# Changing an antibody Fv against a LuxR-type regulator

The target, a LuxR C-terminal-related transcriptional regulator from Actinomycetes: MVIDPRVARAALRHDPPAPAPPPSAEDPQLAVLTPAEREVAVLVAQGLTNREIAARMVLAKGTVKNDVSALLRKIGSGNHTALALALDRLLRAQP

The starting antibody Fv: VH: QVQLVQSGAEVKKPGESVKVSCKASGYTFTNANVHWVRQAPGQGLEWMGWIDLRDGNPQYNEKFKGRVTITADKSTSTAYMELSSLRSEDTAVYYCARTTYADDYWGQGTTVTVSS VL: DIQMTQSPSSLSASVGDRVTITCKASQNVWTELAWYQQKPGKAPKLLISSADYLESGVPSRFSGSGSGTDFTLTISSLQPEDFATYFCQQDDSDPYTFGQGTKVEIK

The site was a mostly helical surface. The starting heavy chain lay along target residues Ala54 to Asp67, while the light chain reached Arg51, Lys65 and Asn79. H: and L: mark the binder's heavy and light chains, and unprefixed residues belong to the target. Numbering is sequential along each chain.

All structures and outcomes came from a predictive model, with no experimental confirmation. Each round modified the incumbent, the best design so far, and its changes were discarded unless noted as kept.

## Round 1

The change was H: asparagine 31 to valine, in CDR-H1, where the amide hydrogen-bonded to the Val58 backbone. The variant was predicted to bind far less avidly than the incumbent. It could not be placed reliably on the target, perhaps because valine's side chain cannot make that bond.

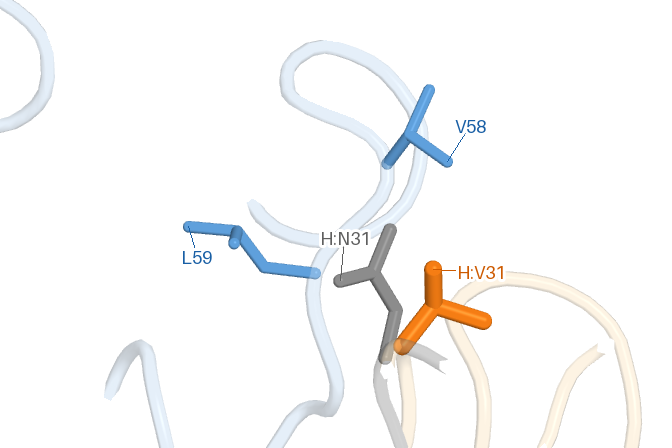
H: asparagine 31 to valine near Val58 and Leu59, with the old side chain gray, the new one orange and target residues blue. Each close-up shows one of several predicted models, with close polar atoms joined by dashes; the text counts only contacts that most of the models share.

## Round 2

H: phenylalanine 29 to serine altered a CDR-H1 residue with no lasting target contact. With serine in place, predicted binding rose, and the change was kept. Serine made no contact either, so the effect was probably indirect, perhaps through the loop's shape.

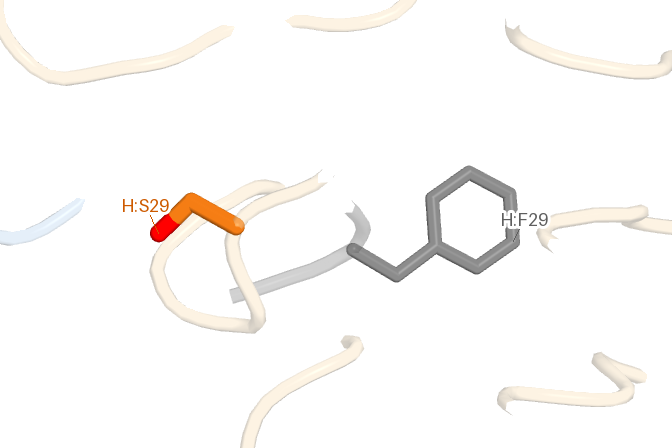
H: phenylalanine 29 to serine, with no target residue near enough to draw.

## Round 3

This round combined H: threonine 99 to aspartate, L: asparagine 28 to tyrosine and L: aspartate 92 to asparagine. H:Thr99 grazed Ala60, L:Asp92 grazed Lys65, and L:Asn28 had no regular partner. The modelled binder gripped the target about as well as the incumbent.

H:Asp99 formed a salt bridge with Lys61 and a hydrogen bond to the Gly62 backbone. L:Tyr28 rested against Asn79, and L:Asn92 found no partner. L:Glu55 lost its own bridge to Lys61, so one charge pair may simply have replaced another.

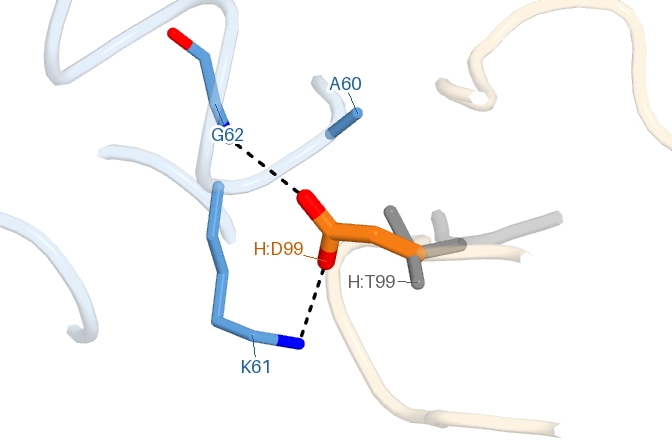
H: threonine 99 to aspartate beside Ala60, Lys61 and Gly62.

## Round 4

The changes were L: serine 50 to lysine, L: aspartate 91 to glutamate and L: tyrosine 96 to arginine. L:Ser50 brushed Arg51, L:Tyr96 brushed Lys65, and the L:Asp91 backbone hydrogen-bonded to Lys65. In the model, the set left the binder far worse at binding. No dependable complex emerged. Two new positive charges facing an arginine and a lysine plausibly caused repulsion.

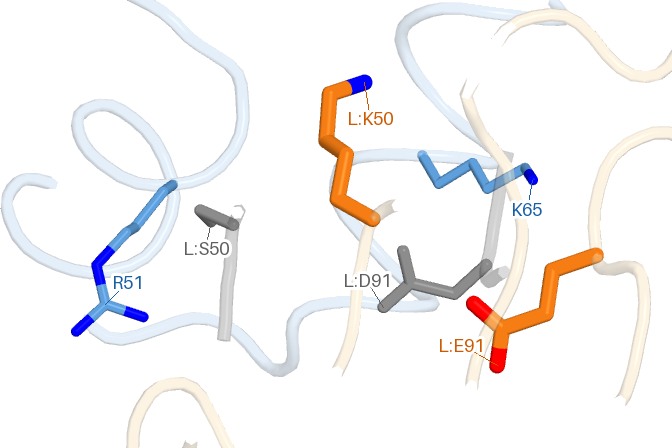
L: aspartate 91 to glutamate and L: serine 50 to lysine, with Arg51 and Lys65.

## Round 5

H: tyrosine 101 to histidine came with L: asparagine 28 to tyrosine and L: threonine 31 to valine. H:Tyr101 lay against Ala54, Ala55 and Val58, while neither light-chain residue held the target. The variant was predicted to bind more strongly than the incumbent, and all three changes were kept.

H:His101 covered the same patch. L:Tyr28 hydrogen-bonded to Thr81, L:Val31 and L:Trp30 met Thr49, and L:Glu32 met Asn50. Broader CDR-L1 contact may explain the gain, though no change was isolated.

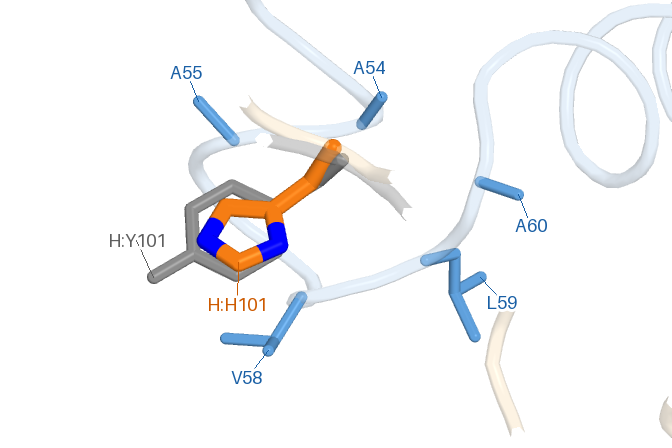
H: tyrosine 101 to histidine near Ala54, Ala55 and Val58.

## Round 6

The changes were H: asparagine 31 to aspartate, H: threonine 99 to aspartate and L: tyrosine 28 to arginine. The old residues respectively bonded to the Val58 backbone, grazed Ala60 and bonded to Thr81. Incorporating them reduced predicted affinity.

H:Asp99 bonded to the Lys61 and Gly62 backbone, but H:Asp31 and L:Arg28 made only glancing contacts. Their two lost hydrogen bonds may have outweighed that gain. Unlike asparagine, aspartate has no side-chain donor for a backbone carbonyl.

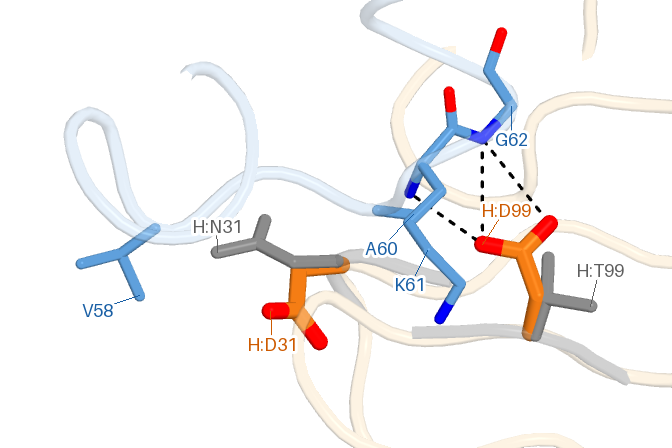
H: threonine 99 to aspartate and H: asparagine 31 to aspartate, with Val58, Ala60, Lys61 and Gly62.

## Round 7

H: tryptophan 50 to glycine accompanied H: threonine 99 to aspartate and L: aspartate 92 to asparagine. H:Trp50 pressed against Gly62 and Asn66, while H:Thr99 skimmed Ala60 and L:Asp92 skimmed His80. The variant was expected to bind far more avidly than the incumbent, and all three changes were kept.

The binder shifted on the target, and H:Gly50 made no contact. H:Asp99 bonded to the backbone of Lys61 and Gly62, and H:Thr100 paired backbones with Lys61. L:Asn92 bonded to the backbone of Gly78 and His80 and lay against Asn79. The changes at 99 and 92 had brought no net gain in round 3, so removing the bulky ring may have let both loops seat, although the round 5 changes could also have contributed.

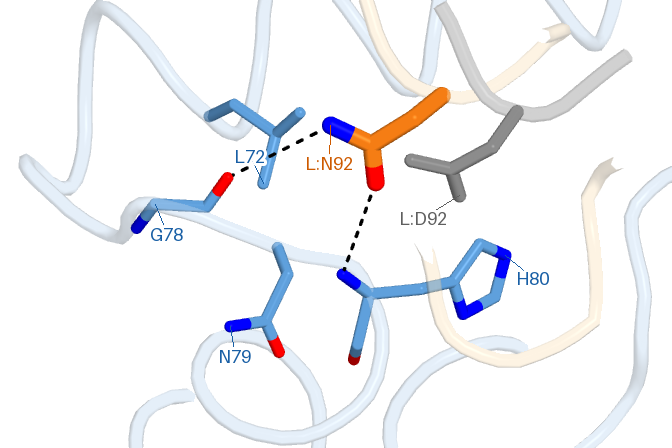
L: aspartate 92 to asparagine among Leu72, Gly78, Asn79 and His80.

## Round 8

The changes were H: serine 29 to phenylalanine, H: asparagine 31 to valine and L: aspartate 52 to asparagine. Only H:Asn31 had engaged the target, through the Val58 backbone. With these in place, computed binding fell sharply.

H:Val31 merely brushed Ala60, and the other two remained out of contact. Both heavy-chain residues had been disfavored individually in rounds 1 and 2, making them the likely causes.

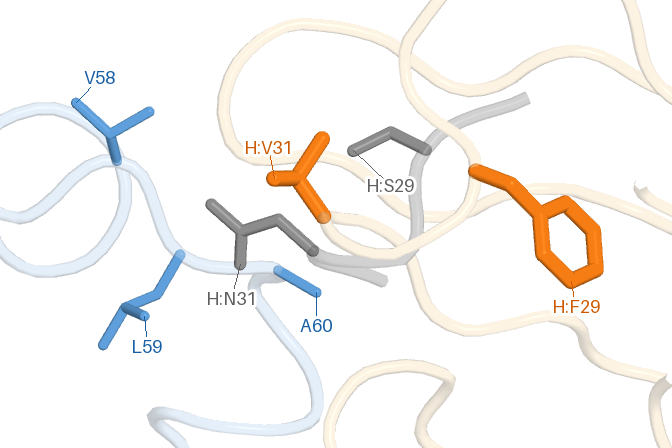
H: asparagine 31 to valine and H: serine 29 to phenylalanine, with Val58, Leu59 and Ala60.

## Round 9

This round made H: aspartate 52 to histidine, H: threonine 100 to leucine and H: histidine 101 to tryptophan. The old residues respectively touched Thr63, paired backbones with Lys61 and touched Val58. The modelled binder gripped the target far worse. Its position was too uncertain to assign contacts, but three larger side chains may have crowded this close-fitting region.

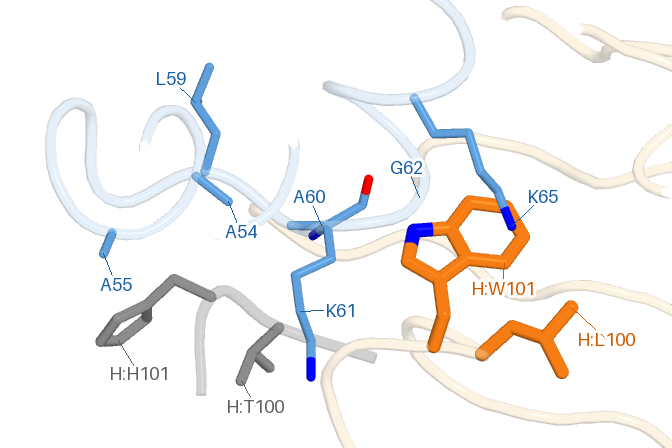
H: histidine 101 to tryptophan and H: threonine 100 to leucine, near Ala54, Ala55, Leu59 and Lys61.

## Round 10

The changes were L: tryptophan 30 to tyrosine, L: aspartate 91 to tyrosine and L: tyrosine 96 to glutamate. L:Trp30 covered Leu48, Thr49 and His80. L:Asp91 salt-bridged Lys65 and bonded through its backbone to Asn50, while L:Tyr96 hydrogen-bonded to Lys65 and Asn66. In the model, the binder appeared far worse at binding.

L:Tyr30 retained His80 and bonded to the Gly47 backbone, but L:Tyr91 hardly engaged. L:Glu96 took over the Lys65 bridge, which apparently could not replace the lost hydrogen bonds and ring contacts.

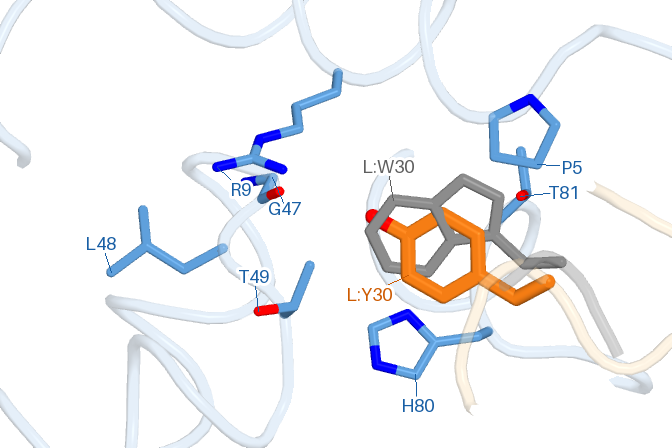
L: tryptophan 30 to tyrosine near Gly47, Leu48, Thr49 and His80.

## Round 11

L: glutamate 32 to asparagine joined L: glutamine 89 to tyrosine and L: tyrosine 96 to aspartate. L:Glu32 bonded to Asn50 and touched His80, L:Gln89 grazed Lys65, and L:Tyr96 held Lys65 and Asn66. The variant was predicted to bind less strongly than the incumbent.

The shorter L:Asn32 scarcely reached Asn50, L:Tyr89 found no partner, and L:Asp96 bridged Lys65. Again, a charge pair seemed a poor exchange for several hydrogen bonds.

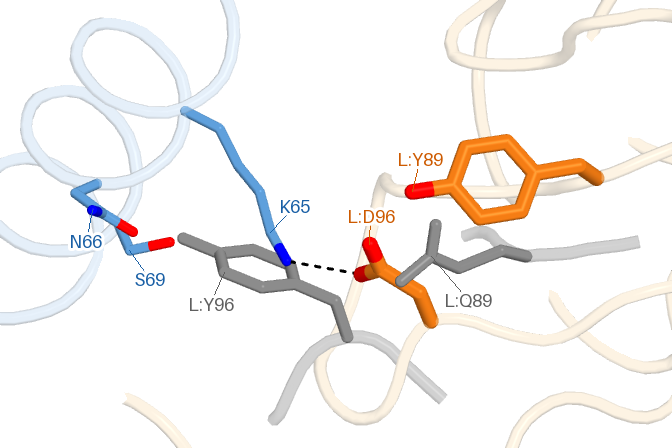
L: tyrosine 96 to aspartate and L: glutamine 89 to tyrosine, with Lys65, Asn66 and Ser69.

## Round 12

The changes were H: asparagine 33 to tyrosine, L: tryptophan 30 to aspartate and L: asparagine 92 to leucine. H:Asn33 touched Gly62, L:Trp30 covered Leu48, Thr49 and His80, and L:Asn92 bonded to the Gly78 and His80 backbone. Incorporating them left predicted affinity about level, so the incumbent stayed.

H:Tyr33 touched Gly62 and Thr63. L:Asp30 hydrogen-bonded to His80 and Thr81, while L:Leu92 nestled against Leu72, Asn79 and His80. Polar and nonpolar contacts had traded places, and the exchanges may have balanced.

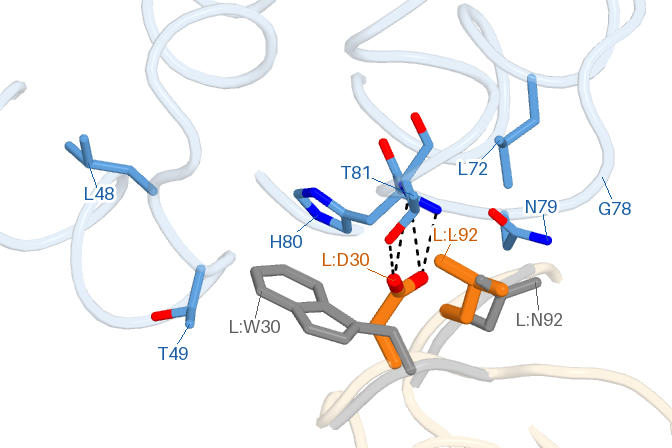
L: asparagine 92 to leucine and L: tryptophan 30 to aspartate, with Leu72, Asn79, His80 and Thr81.

## Round 13

H: histidine 101 to isoleucine replaced a CDR-H3 ring that rested on Val58. The variant was expected to bind less avidly than the incumbent. Isoleucine touched both Val58 and Leu59, but L:Tyr96 lost its bond to the Asn66 backbone. The branched side chain may have nudged the binder out of its fit elsewhere.

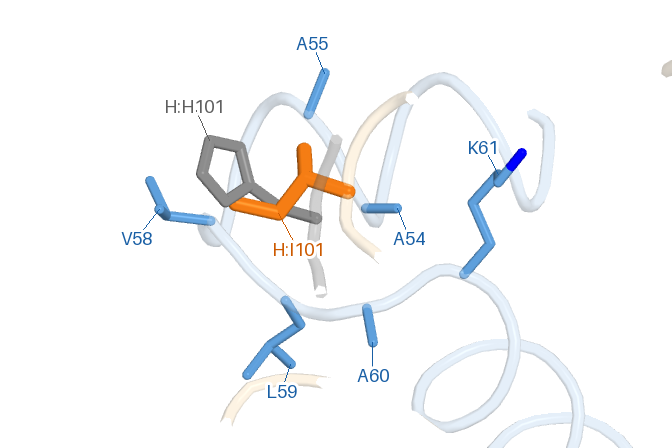
H: histidine 101 to isoleucine near Val58 and Leu59.

## Round 14

Three starting residues returned: H: aspartate 99 to threonine, L: tyrosine 28 to asparagine and L: asparagine 92 to aspartate. H:Asp99 had held the Lys61 and Gly62 backbone, L:Tyr28 had touched Asn79, and L:Asn92 had held the Gly78 and His80 backbone. With these reversions, computed binding dropped steeply.

H:Thr99 only grazed Ala60, L:Asn28 grazed Val2, and L:Asp92 lost contact. H:Gly50 was still present, so the extra room evidently did not suffice without these contacts.

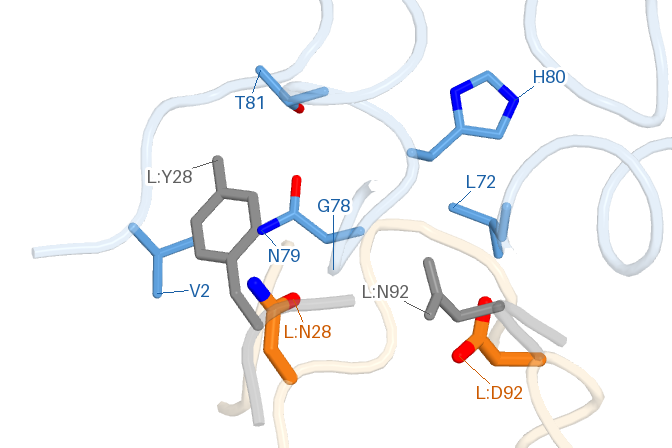
L: asparagine 92 to aspartate and L: tyrosine 28 to asparagine, with Val2, Gly78, Asn79 and His80.

## Round 15

The changes were L: tyrosine 28 to asparagine, L: tryptophan 30 to tyrosine and L: asparagine 92 to aspartate. Together, the old residues covered Leu48, Thr49 and Gly78 through His80. The modelled binder gripped the target far worse.

L:Asn28 still touched Asn79. L:Tyr30 gained a Gly47 backbone bond but lost Leu48, and L:Asp92 bonded only to the His80 backbone. Smaller side chains and the missing amide may have loosened this edge, though the contact losses looked modest for so large a fall.

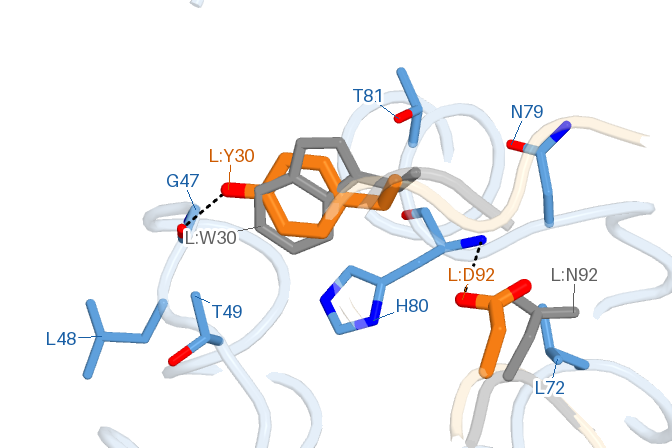
L: tryptophan 30 to tyrosine and L: asparagine 92 to aspartate, with Gly47, Leu48, Thr49 and His80.

## Round 16

H: aspartate 103 to histidine changed a CDR-H3 residue that only brushed Lys61. In the model, this left the binder far worse at binding. Histidine touched Lys61 just as lightly, but the backbone pairing of H:Thr100 with Lys61 disappeared. The acid may have supported the loop's shape or attracted the lysine from a distance.

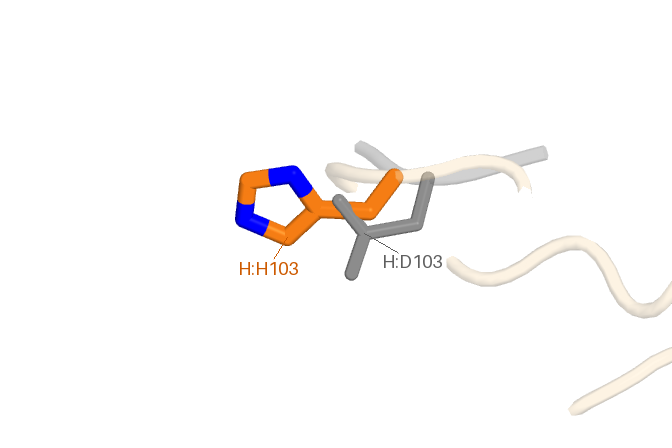
H: aspartate 103 to histidine, with no target residue near enough to draw.

## Round 17

The changes were H: glutamine 59 to asparagine, H: aspartate 103 to valine and L: tryptophan 30 to methionine. H:Gln59 touched Asn66, H:Asp103 brushed Lys61, and L:Trp30 covered Leu48, Thr49 and His80. The variant was predicted to bind far less strongly than the incumbent.

The binder moved, both heavy-chain replacements lost contact, and L:Met30 retained only His80. Given round 16, losing H:Asp103 could account for much of the decline.

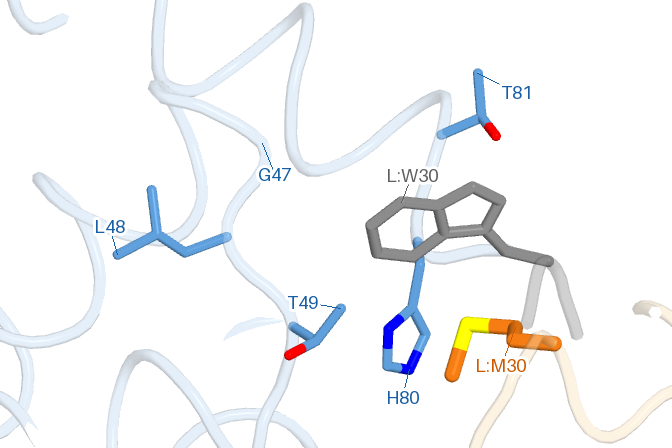
L: tryptophan 30 to methionine near Leu48, Thr49 and His80.

## Round 18

L: tyrosine 96 to glutamine replaced a CDR-L3 residue that lay against Lys65 and hydrogen-bonded to its backbone and to Asn66. Incorporating glutamine greatly reduced predicted affinity. It made no lasting contact, and L:Trp30, L:Glu32 and H:Thr100 each lost an interaction. Tyrosine's rigid ring and far-reaching hydroxyl probably steadied the wider interface.

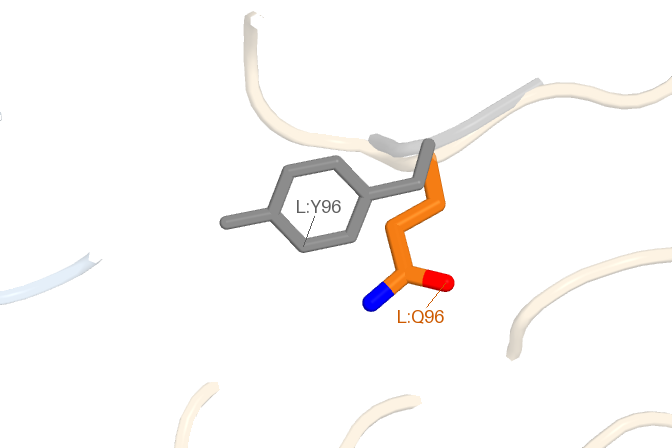
L: tyrosine 96 to glutamine, with no target residue near enough to draw.

## The final design

The best design was the one from round 7: VH: QVQLVQSGAEVKKPGESVKVSCKASGYTSTNANVHWVRQAPGQGLEWMGGIDLRDGNPQYNEKFKGRVTITADKSTSTAYMELSSLRSEDTAVYYCARDTHADDYWGQGTTVTVSS VL: DIQMTQSPSSLSASVGDRVTITCKASQYVWVELAWYQQKPGKAPKLLISSADYLESGVPSRFSGSGSGTDFTLTISSLQPEDFATYFCQQDNSDPYTFGQGTKVEIK

It carried H:Ser29, H:Gly50, H:Asp99, H:His101, L:Tyr28, L:Val31 and L:Asn92. It was predicted to bind far better than the start, with a confidently modelled interface.

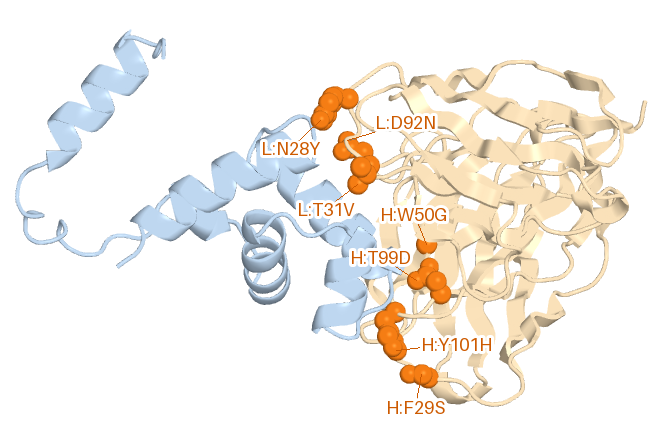
The final complex, with the target pale blue, the binder pale orange and side chains that differ from the start as orange spheres.

## What this target wants

The predictions favored hydrogen bonds to exposed target backbone: an amide at H:31 for Val58, an aspartate at H:99 for Lys61 and Gly62, and an amide at L:92 for Gly78 and His80. Around Lys65 and Asn66, they favored tyrosine at L:96 beside an acid at L:91. L:Glu32 held Asn50, while L:Asp94, never varied, met Ser69 and Arg73.

Rings suited L:28, L:30 and H:101, although L:Asp30 with L:Leu92 and H:Tyr33 offered a comparable alternative. Away from close contact, the model preferred serine at H:29, aspartate at H:103 and, in combination, glycine at H:50.

The predictions argued against valine at H:31, isoleucine at H:101 and replacing L:Tyr96 or H:Asp103. Less certainly, because these came in groups, they disfavored positive charges facing Arg51 and Lys65, added bulk at H:52, H:100 and H:101, and aspartate at L:92.